The starting design was an 84-residue helical minibinder, set against an ArnR1-like winged helix-turn-helix domain-containing protein.

Target: MAGRRSRLELIFDILLAIQNKGGVIKPTHLMYKSNLSHKLLNNYLEELLEKELVVIREEEAKKKKQKSSKKVHITDKGLSFLAEFRRMREFTDAFGL

Starting design: SEVARLVKRFAAEGPQGQIDKAAFRAIMAELVRLVKANKLTKKTVKQLYDKVAAKKKEVRGSPPQVRTAEMMMKMLRVFSKVVN

Backbone model:
Amino acid sequence: MAGRRSRLELIFDILLAIQNKGGVIKPTHLMYKSNLSHKLLNNYLEELLEKELVVIREEEAKKKKQKSSKKVHITDKGLSFLAEFRRMREFTDAFGL
Amino acid sequence: SEVARLVKRFAAEGPQGQIDKAAFRAIMAELVRLVKANKLTKKTVKQLYDKVAAKKKEVRGSPPQVRTAEMMMKMLRVFSKVVN
């Protein structure tokens, strides 16, 4: 069974992917960057929304024929979560965990 | 319960009831295992935090044990911010 990530690793990867795109990303691109199925990503997004680590905002179409699109934004709480996750890894790494 | 077991390991510590690095490491390992299994919650972390705070008061005459308890409390605050 290749490369199975824990829940926290998956959450970290999702938030990091958003941060790496400048804090805003389309959900389809987020699936690609986080290497998650549509179903699994949606489950994690529900949790992230509930915890206010991300928000979803609808953006107006820039061109007449384009659909409006929903984008995932990382919040300040989401950025703080990334920092705290890194601190957790520092603690665990120091103990060989 | 897992909380009681973690607190007992922290409190049992070294040879004379002292909090040592090995006991602290064992507690860290259990916390990491629970996190990876998605079994560690904010409630459990708070319960453990409160018990460590009580132990800190109990050992206040021993600076090395106070420092160990404070390090555990810092770690638990970090875990609390990343778990459910």

Binder helix 2 lay across the target's hydrophobic F91, F95 and L97, while helix 4 followed the target helix from F81 to F91. Two binder loop residues, N38 and N84, reached target R7. All structures and outcomes were computed by a model, and none was confirmed by experiment. Each design was made from the best one so far, called the parent.

## Design 1: N38D

Predicted affinity for the target improved after N38D. The loop asparagine had rested against target R7, and the similarly sized aspartate kept that contact while adding a salt bridge. The charge pairing probably outweighed binder V35 losing touch with target L8. This design became the parent.

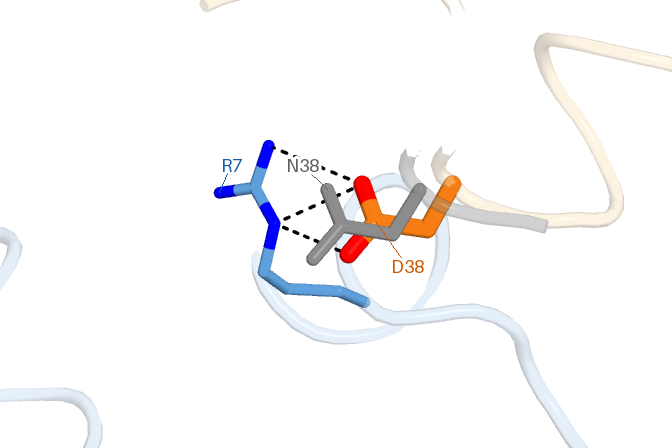
N38D is shown beside target R7, with the old side chain gray, the new one orange and the target blue. In every panel, a dashed line is a polar contact in that particular model; the discussion ignores those that don't recur across predictions.

## Design 2: R25W and K74S

Once R25W and K74S were made, the modelled interaction was severely undermined. Binder R25, on helix 2, had hydrogen-bonded to the backbone of target F95, and K74, on helix 4, had leaned on target F91. The variant could not be placed reliably, and neither mutation could be singled out.

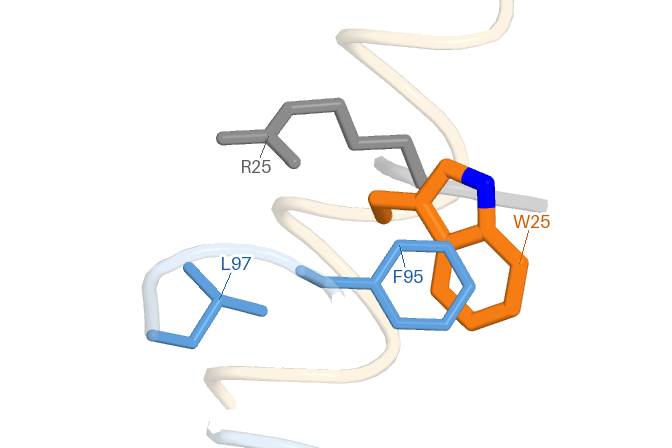
R25W is overlaid on the parent's pose near target F95 and L97.

## Design 3: V78R and V82F

The variant with V78R and V82F had far lower predicted affinity than the parent. On helix 4, arginine gave up valine's contacts with target R87, M88 and F91, perhaps repelled by R87. Binder F82 gained contacts with target R7 and L8, but its separate effect was unknown.

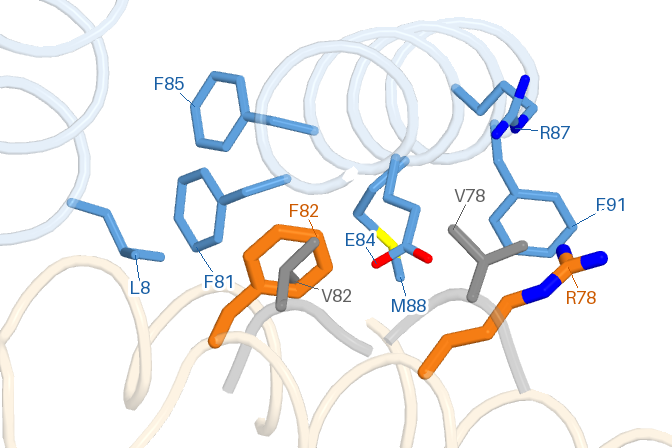
V82F and V78R are shown with target L8, F81, E84, F85, R87, M88 and F91.

## Design 4: F79T

If tested, F79T would be expected to fall far behind the parent. The helix 4 phenylalanine had pressed against target M88, and with threonine no dependable pose emerged. A small, polar side chain probably could not fill the ring's hydrophobic space.

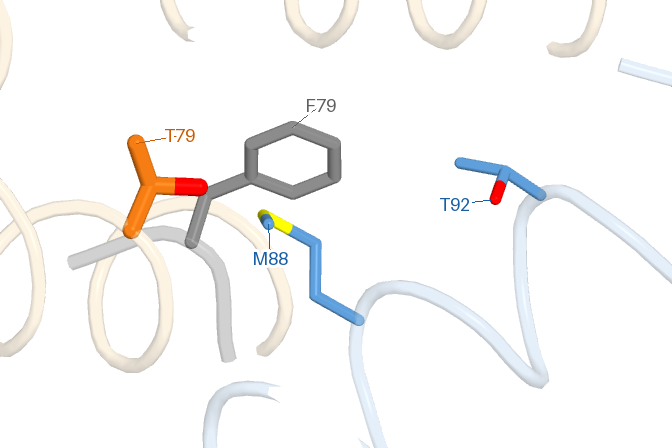
F79T is shown near target M88 and T92.

## Design 5: K36H and M75L

By the model's reckoning, K36H with M75L made a much weaker binder than the parent. On helix 2, lysine had grazed target S6 and L97, whereas histidine met target F85. Leucine kept methionine's contact with target F91. Contacts around target F95 and L97 also rearranged, without clearly explaining the loss.

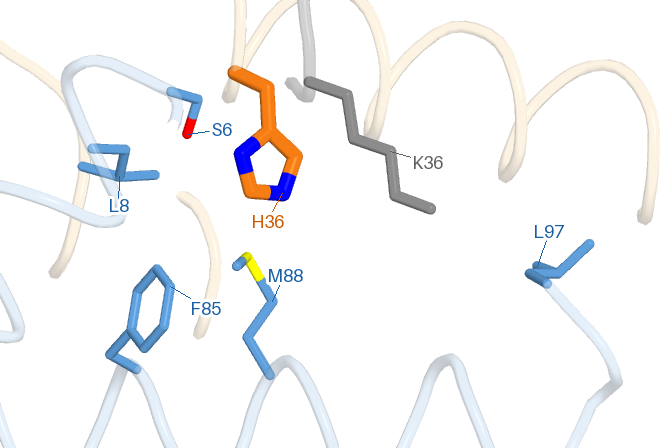
K36H is shown with target S6, L8, F85, M88 and L97.

## Design 6: M28I and V35K

With M28I and V35K, the binder was predicted to hold the target far more loosely. On helix 2, M28 had touched target F91, F95 and L97, and V35 target M88. No trustworthy pose remained; a branched residue, a new charge or both may have suited this hydrophobic surface poorly.

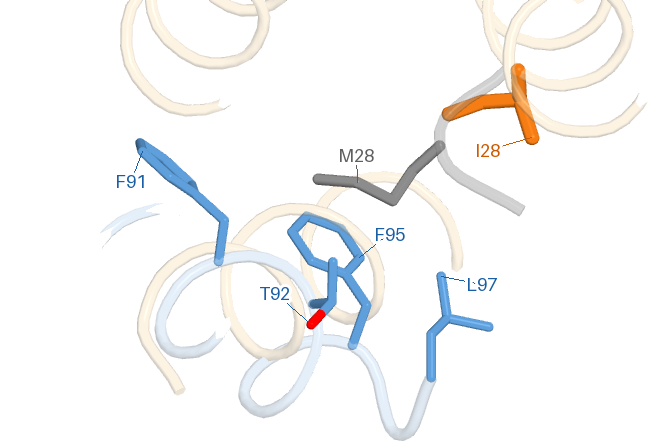
M28I is overlaid on the parent's pose near target F91, T92, F95 and L97.

## Design 7: D38Y

Predicted affinity dropped sharply after D38Y. Bulky, neutral tyrosine could not replace the loop's salt bridge to target R7, and the binder's placement became uncertain. Together with N38D, this suggested a preference for a small acidic residue.

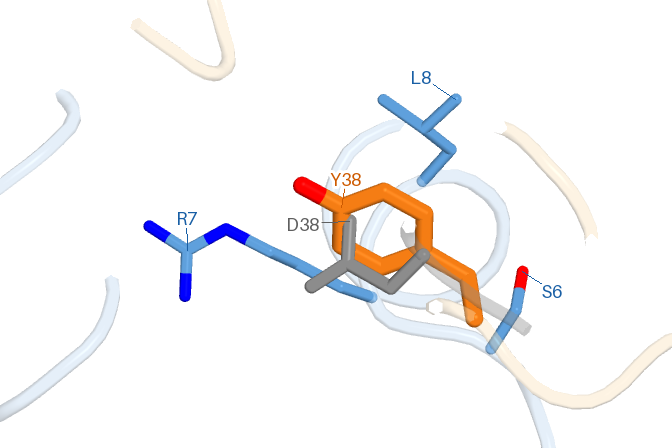
D38Y is shown beside target S6, R7 and L8.

## Design 8: K74D

Once K74D was made, the computed interaction weakened. Lysine had lain against target F91, while aspartate found no steady partner, possibly because it lacked lysine's long hydrocarbon stem.

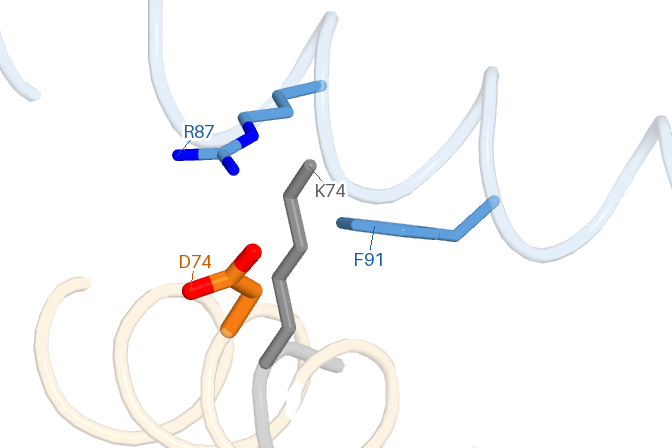
K74D is shown near target R87 and F91.

## Design 9: R25A

The R25A variant had lower predicted affinity than the parent. Arginine had both rested on target F95 and hydrogen-bonded to its backbone. Alanine only brushed that residue, suggesting that reach and a hydrogen-bond donor mattered here.

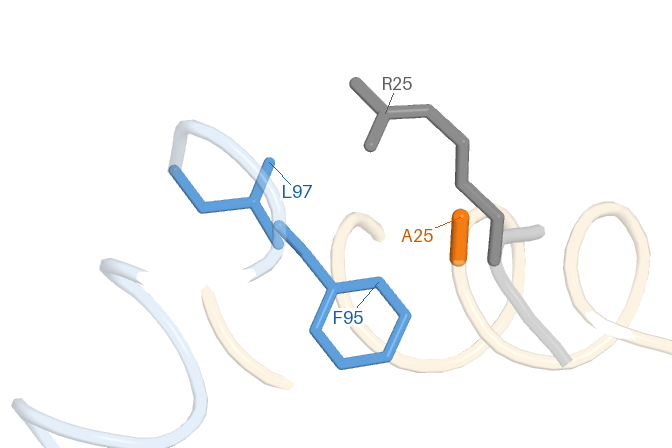
R25A is shown with target F95 and L97.

## Design 10: V82L

In a test, V82L would be expected to come out ahead of the parent. Leucine kept valine's contacts with target F81, E84, F85 and M88 and also reached L8, plausibly filling this largely hydrophobic patch better. Binder V35 regained target L8, though V32 lost target L97 and V78 lost target F91. V82L joined N38D in the new parent.

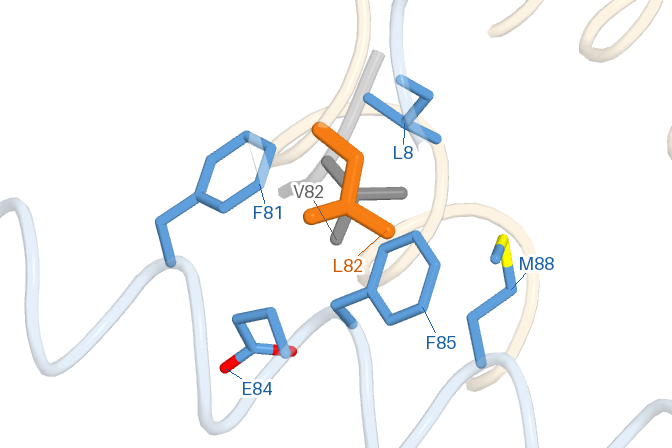
V82L is shown among target L8, F81, E84, F85 and M88.

## Design 11: K21Y

The model rated K21Y a weaker binder than the parent. Both side chains touched target F95 from helix 2, but binder M28 lost target F91 and L97. The ring may have disturbed nearby packing without adding a partner.

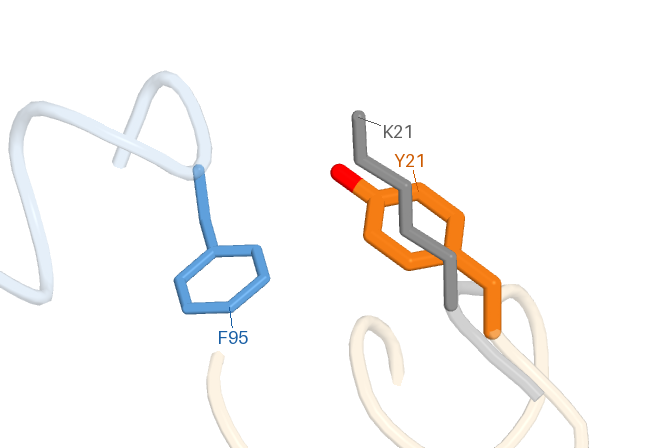
K21Y is shown beside target F95.

## Design 12: A29R

With A29R, binding was predicted to loosen. Arginine kept alanine's contact from helix 2 to target L97. Binder M75 gained target M88 while binder M28 lost target F91, an exchange that left the cause unclear.

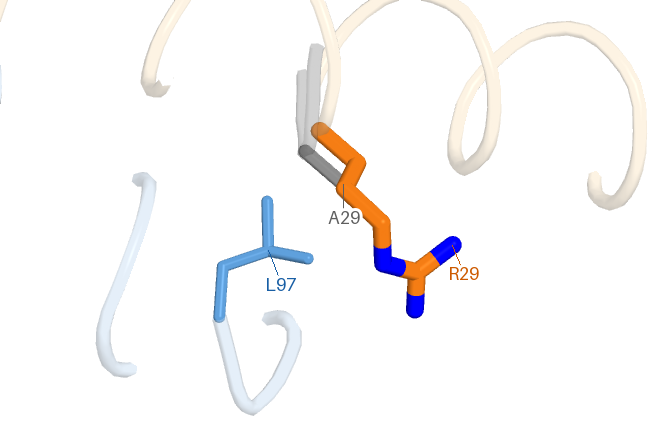
A29R is shown beside target L97.

## Design 13: V35F and K81H

Computed affinity fell steeply after V35F and K81H. Phenylalanine still met target L8, but on helix 4, histidine traded lysine's salt bridge with target E84 for a backbone hydrogen bond to target K51. Binder M28 and D38 also lost contacts. Crowding, lost charge pairing or both could have been responsible.

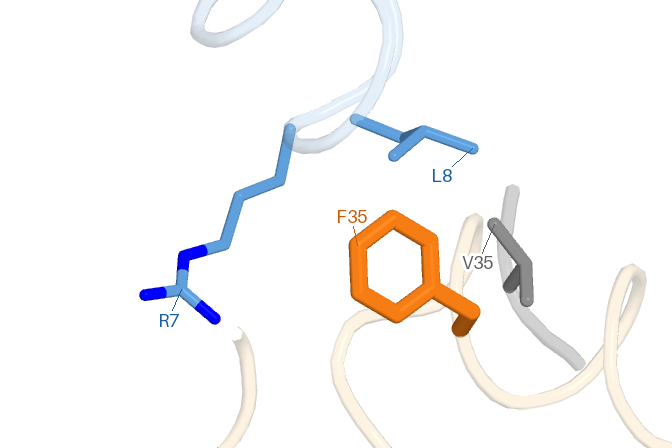
V35F is shown near target R7 and L8.

## Design 14: K74E and L82F

Once K74E and L82F were made, the modelled interaction suffered badly. Glutamate formed a salt bridge with target R87, and phenylalanine kept leucine's partners while adding a backbone hydrogen bond to target R7. Binder M28, however, lost target F91 and L97, so the new polar contacts may have come at a cost in packing.

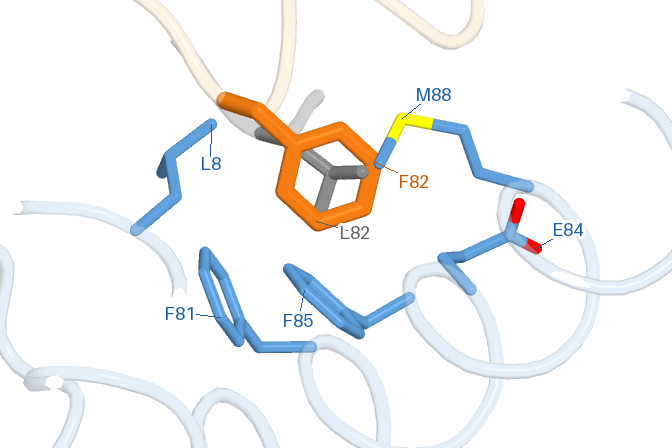
L82F is shown among target L8, F81, E84, F85 and M88.

## Design 15: R25N

Predicted affinity was lower for R25N than for the parent. Asparagine only skimmed target F95 and lost the bond to its backbone. Although able to donate hydrogen bonds, it was probably too short, like alanine.

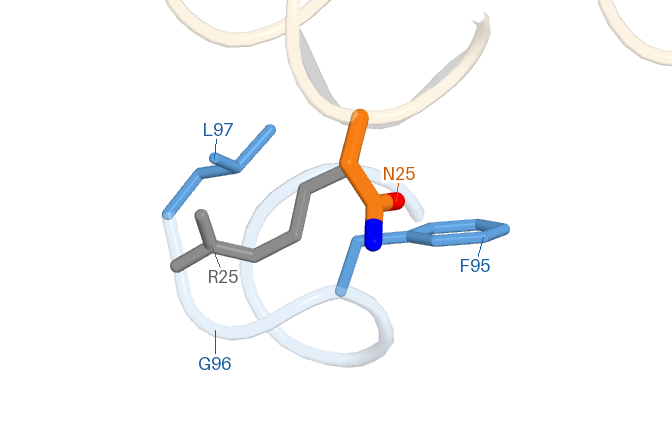
R25N is shown with target F95, G96 and L97.

## Design 16: A29K and L82V

If tested, A29K with L82V would be expected to trail the parent. Lysine kept alanine's contact with target L97, but binder positions 82 and 35 both lost target L8. That fitted leucine's earlier advantage over valine, although A29K may also have contributed.

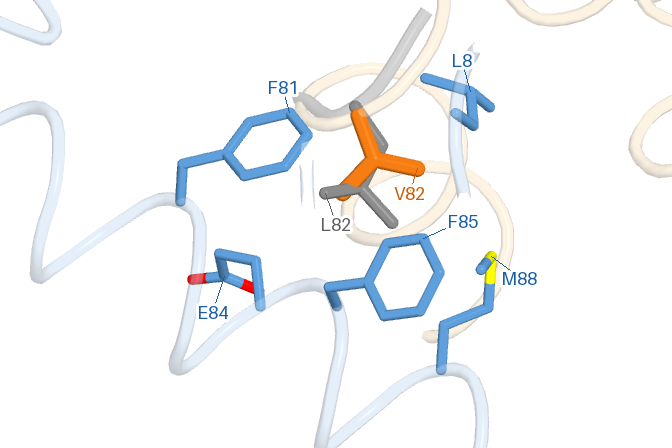
L82V is shown among target L8, F81, E84, F85 and M88.

## Design 17: K74I

By the model's estimate, K74I bound far more weakly than the parent. Lysine had only grazed target F91 in this parent, and isoleucine made no steady contact. That hardly explained so large a drop, though binder M28 also lost target F91 and L97.

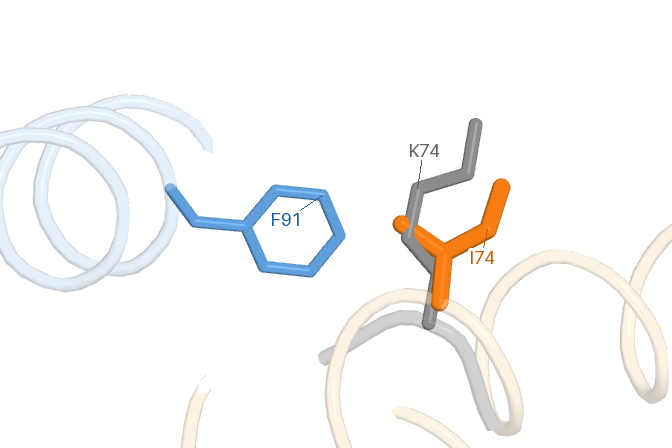
K74I is shown near target F91.

## Design 18: L82M

With L82M, the binder was predicted to grip much more loosely. Methionine kept leucine's partners except target M88, and binder M28 lost target L97. Shape seemed to matter as well as hydrophobicity, with branched leucine fitting better than a flexible, straight chain.

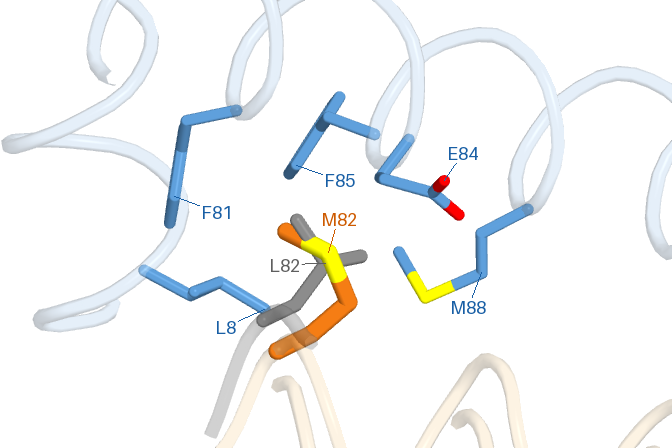
L82M is shown among target L8, F81, E84, F85 and M88.

## Design 19: V3T and K39E

Predicted affinity improved greatly after V3T and K39E, and both were kept. Neither position had made steady target contact before. The pose shifted and helix 1 joined the interface: T3 hydrogen-bonded to target E90 and touched F91, binder V7 met target A94 and F95, and binder F10 met target F95.

Binder D38 lost its salt bridge, M28 left target L97, and V78 left target R87. The binder's loop residue E39 had no steady partner but might have influenced the pose, so neither mutation could be credited alone.

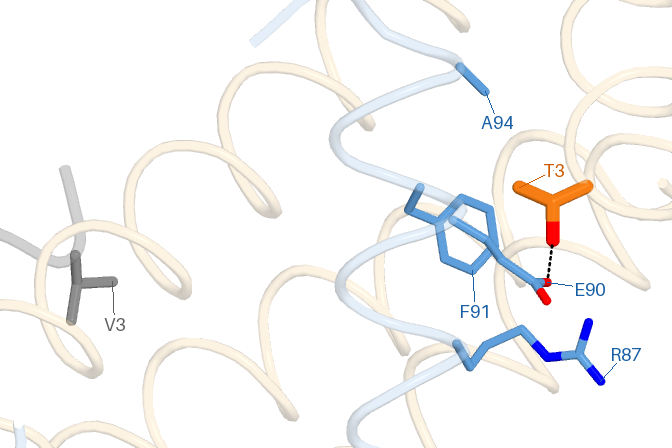
V3T is shown near target R87, E90, F91 and A94, with the old binder overlaid on the new pose.

## What the predictions favored

The best design carried V3T, N38D, K39E and V82L. It was predicted to bind far better than the start, through a confidently modelled interface.

Final design: SETARLVKRFAAEGPQGQIDKAAFRAIMAELVRLVKADELTKKTVKQLYDKVAAKKKEVRGSPPQVRTAEMMMKMLRVFSKLVN

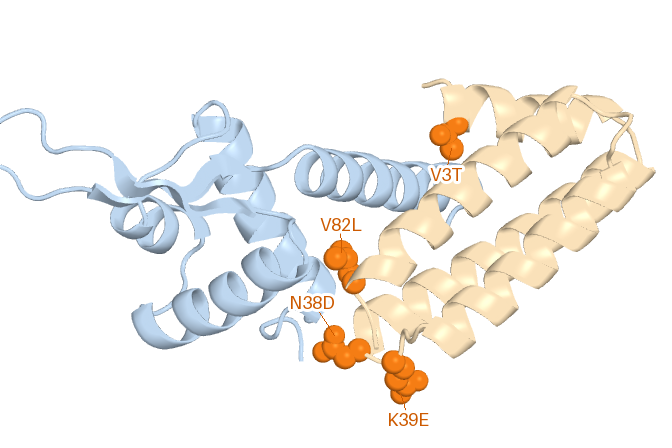
The final complex is shown with the target pale blue, the binder pale orange and the mutated side chains as orange spheres.

The predictions favored a hydrophobic face covering target L8, F81, F85, M88, F91 and F95. Binder M28, V35, M75, F79 and L82 supplied much of it, helped in the final pose by V7, F10, M71 and M72. Leucine did best at binder position 82, and phenylalanine far outdid threonine at 79.

Around that face, the binder fared best with a long hydrogen-bond donor, R25, at the backbone of target F95, and a small acidic residue, D38, which ended up hydrogen-bonded to the backbone of target R7. Lysine was preferred at binder position 74, where it finally paired with target E84. Binder T3 and E39 were favored as a pair.

The predictions argued against shortening binder R25, replacing K74, or putting tyrosine at 21 or 38 or a long basic residue at 29. Designs with phenylalanine at 82, or phenylalanine or lysine at 35, also fared poorly, though always alongside another mutation.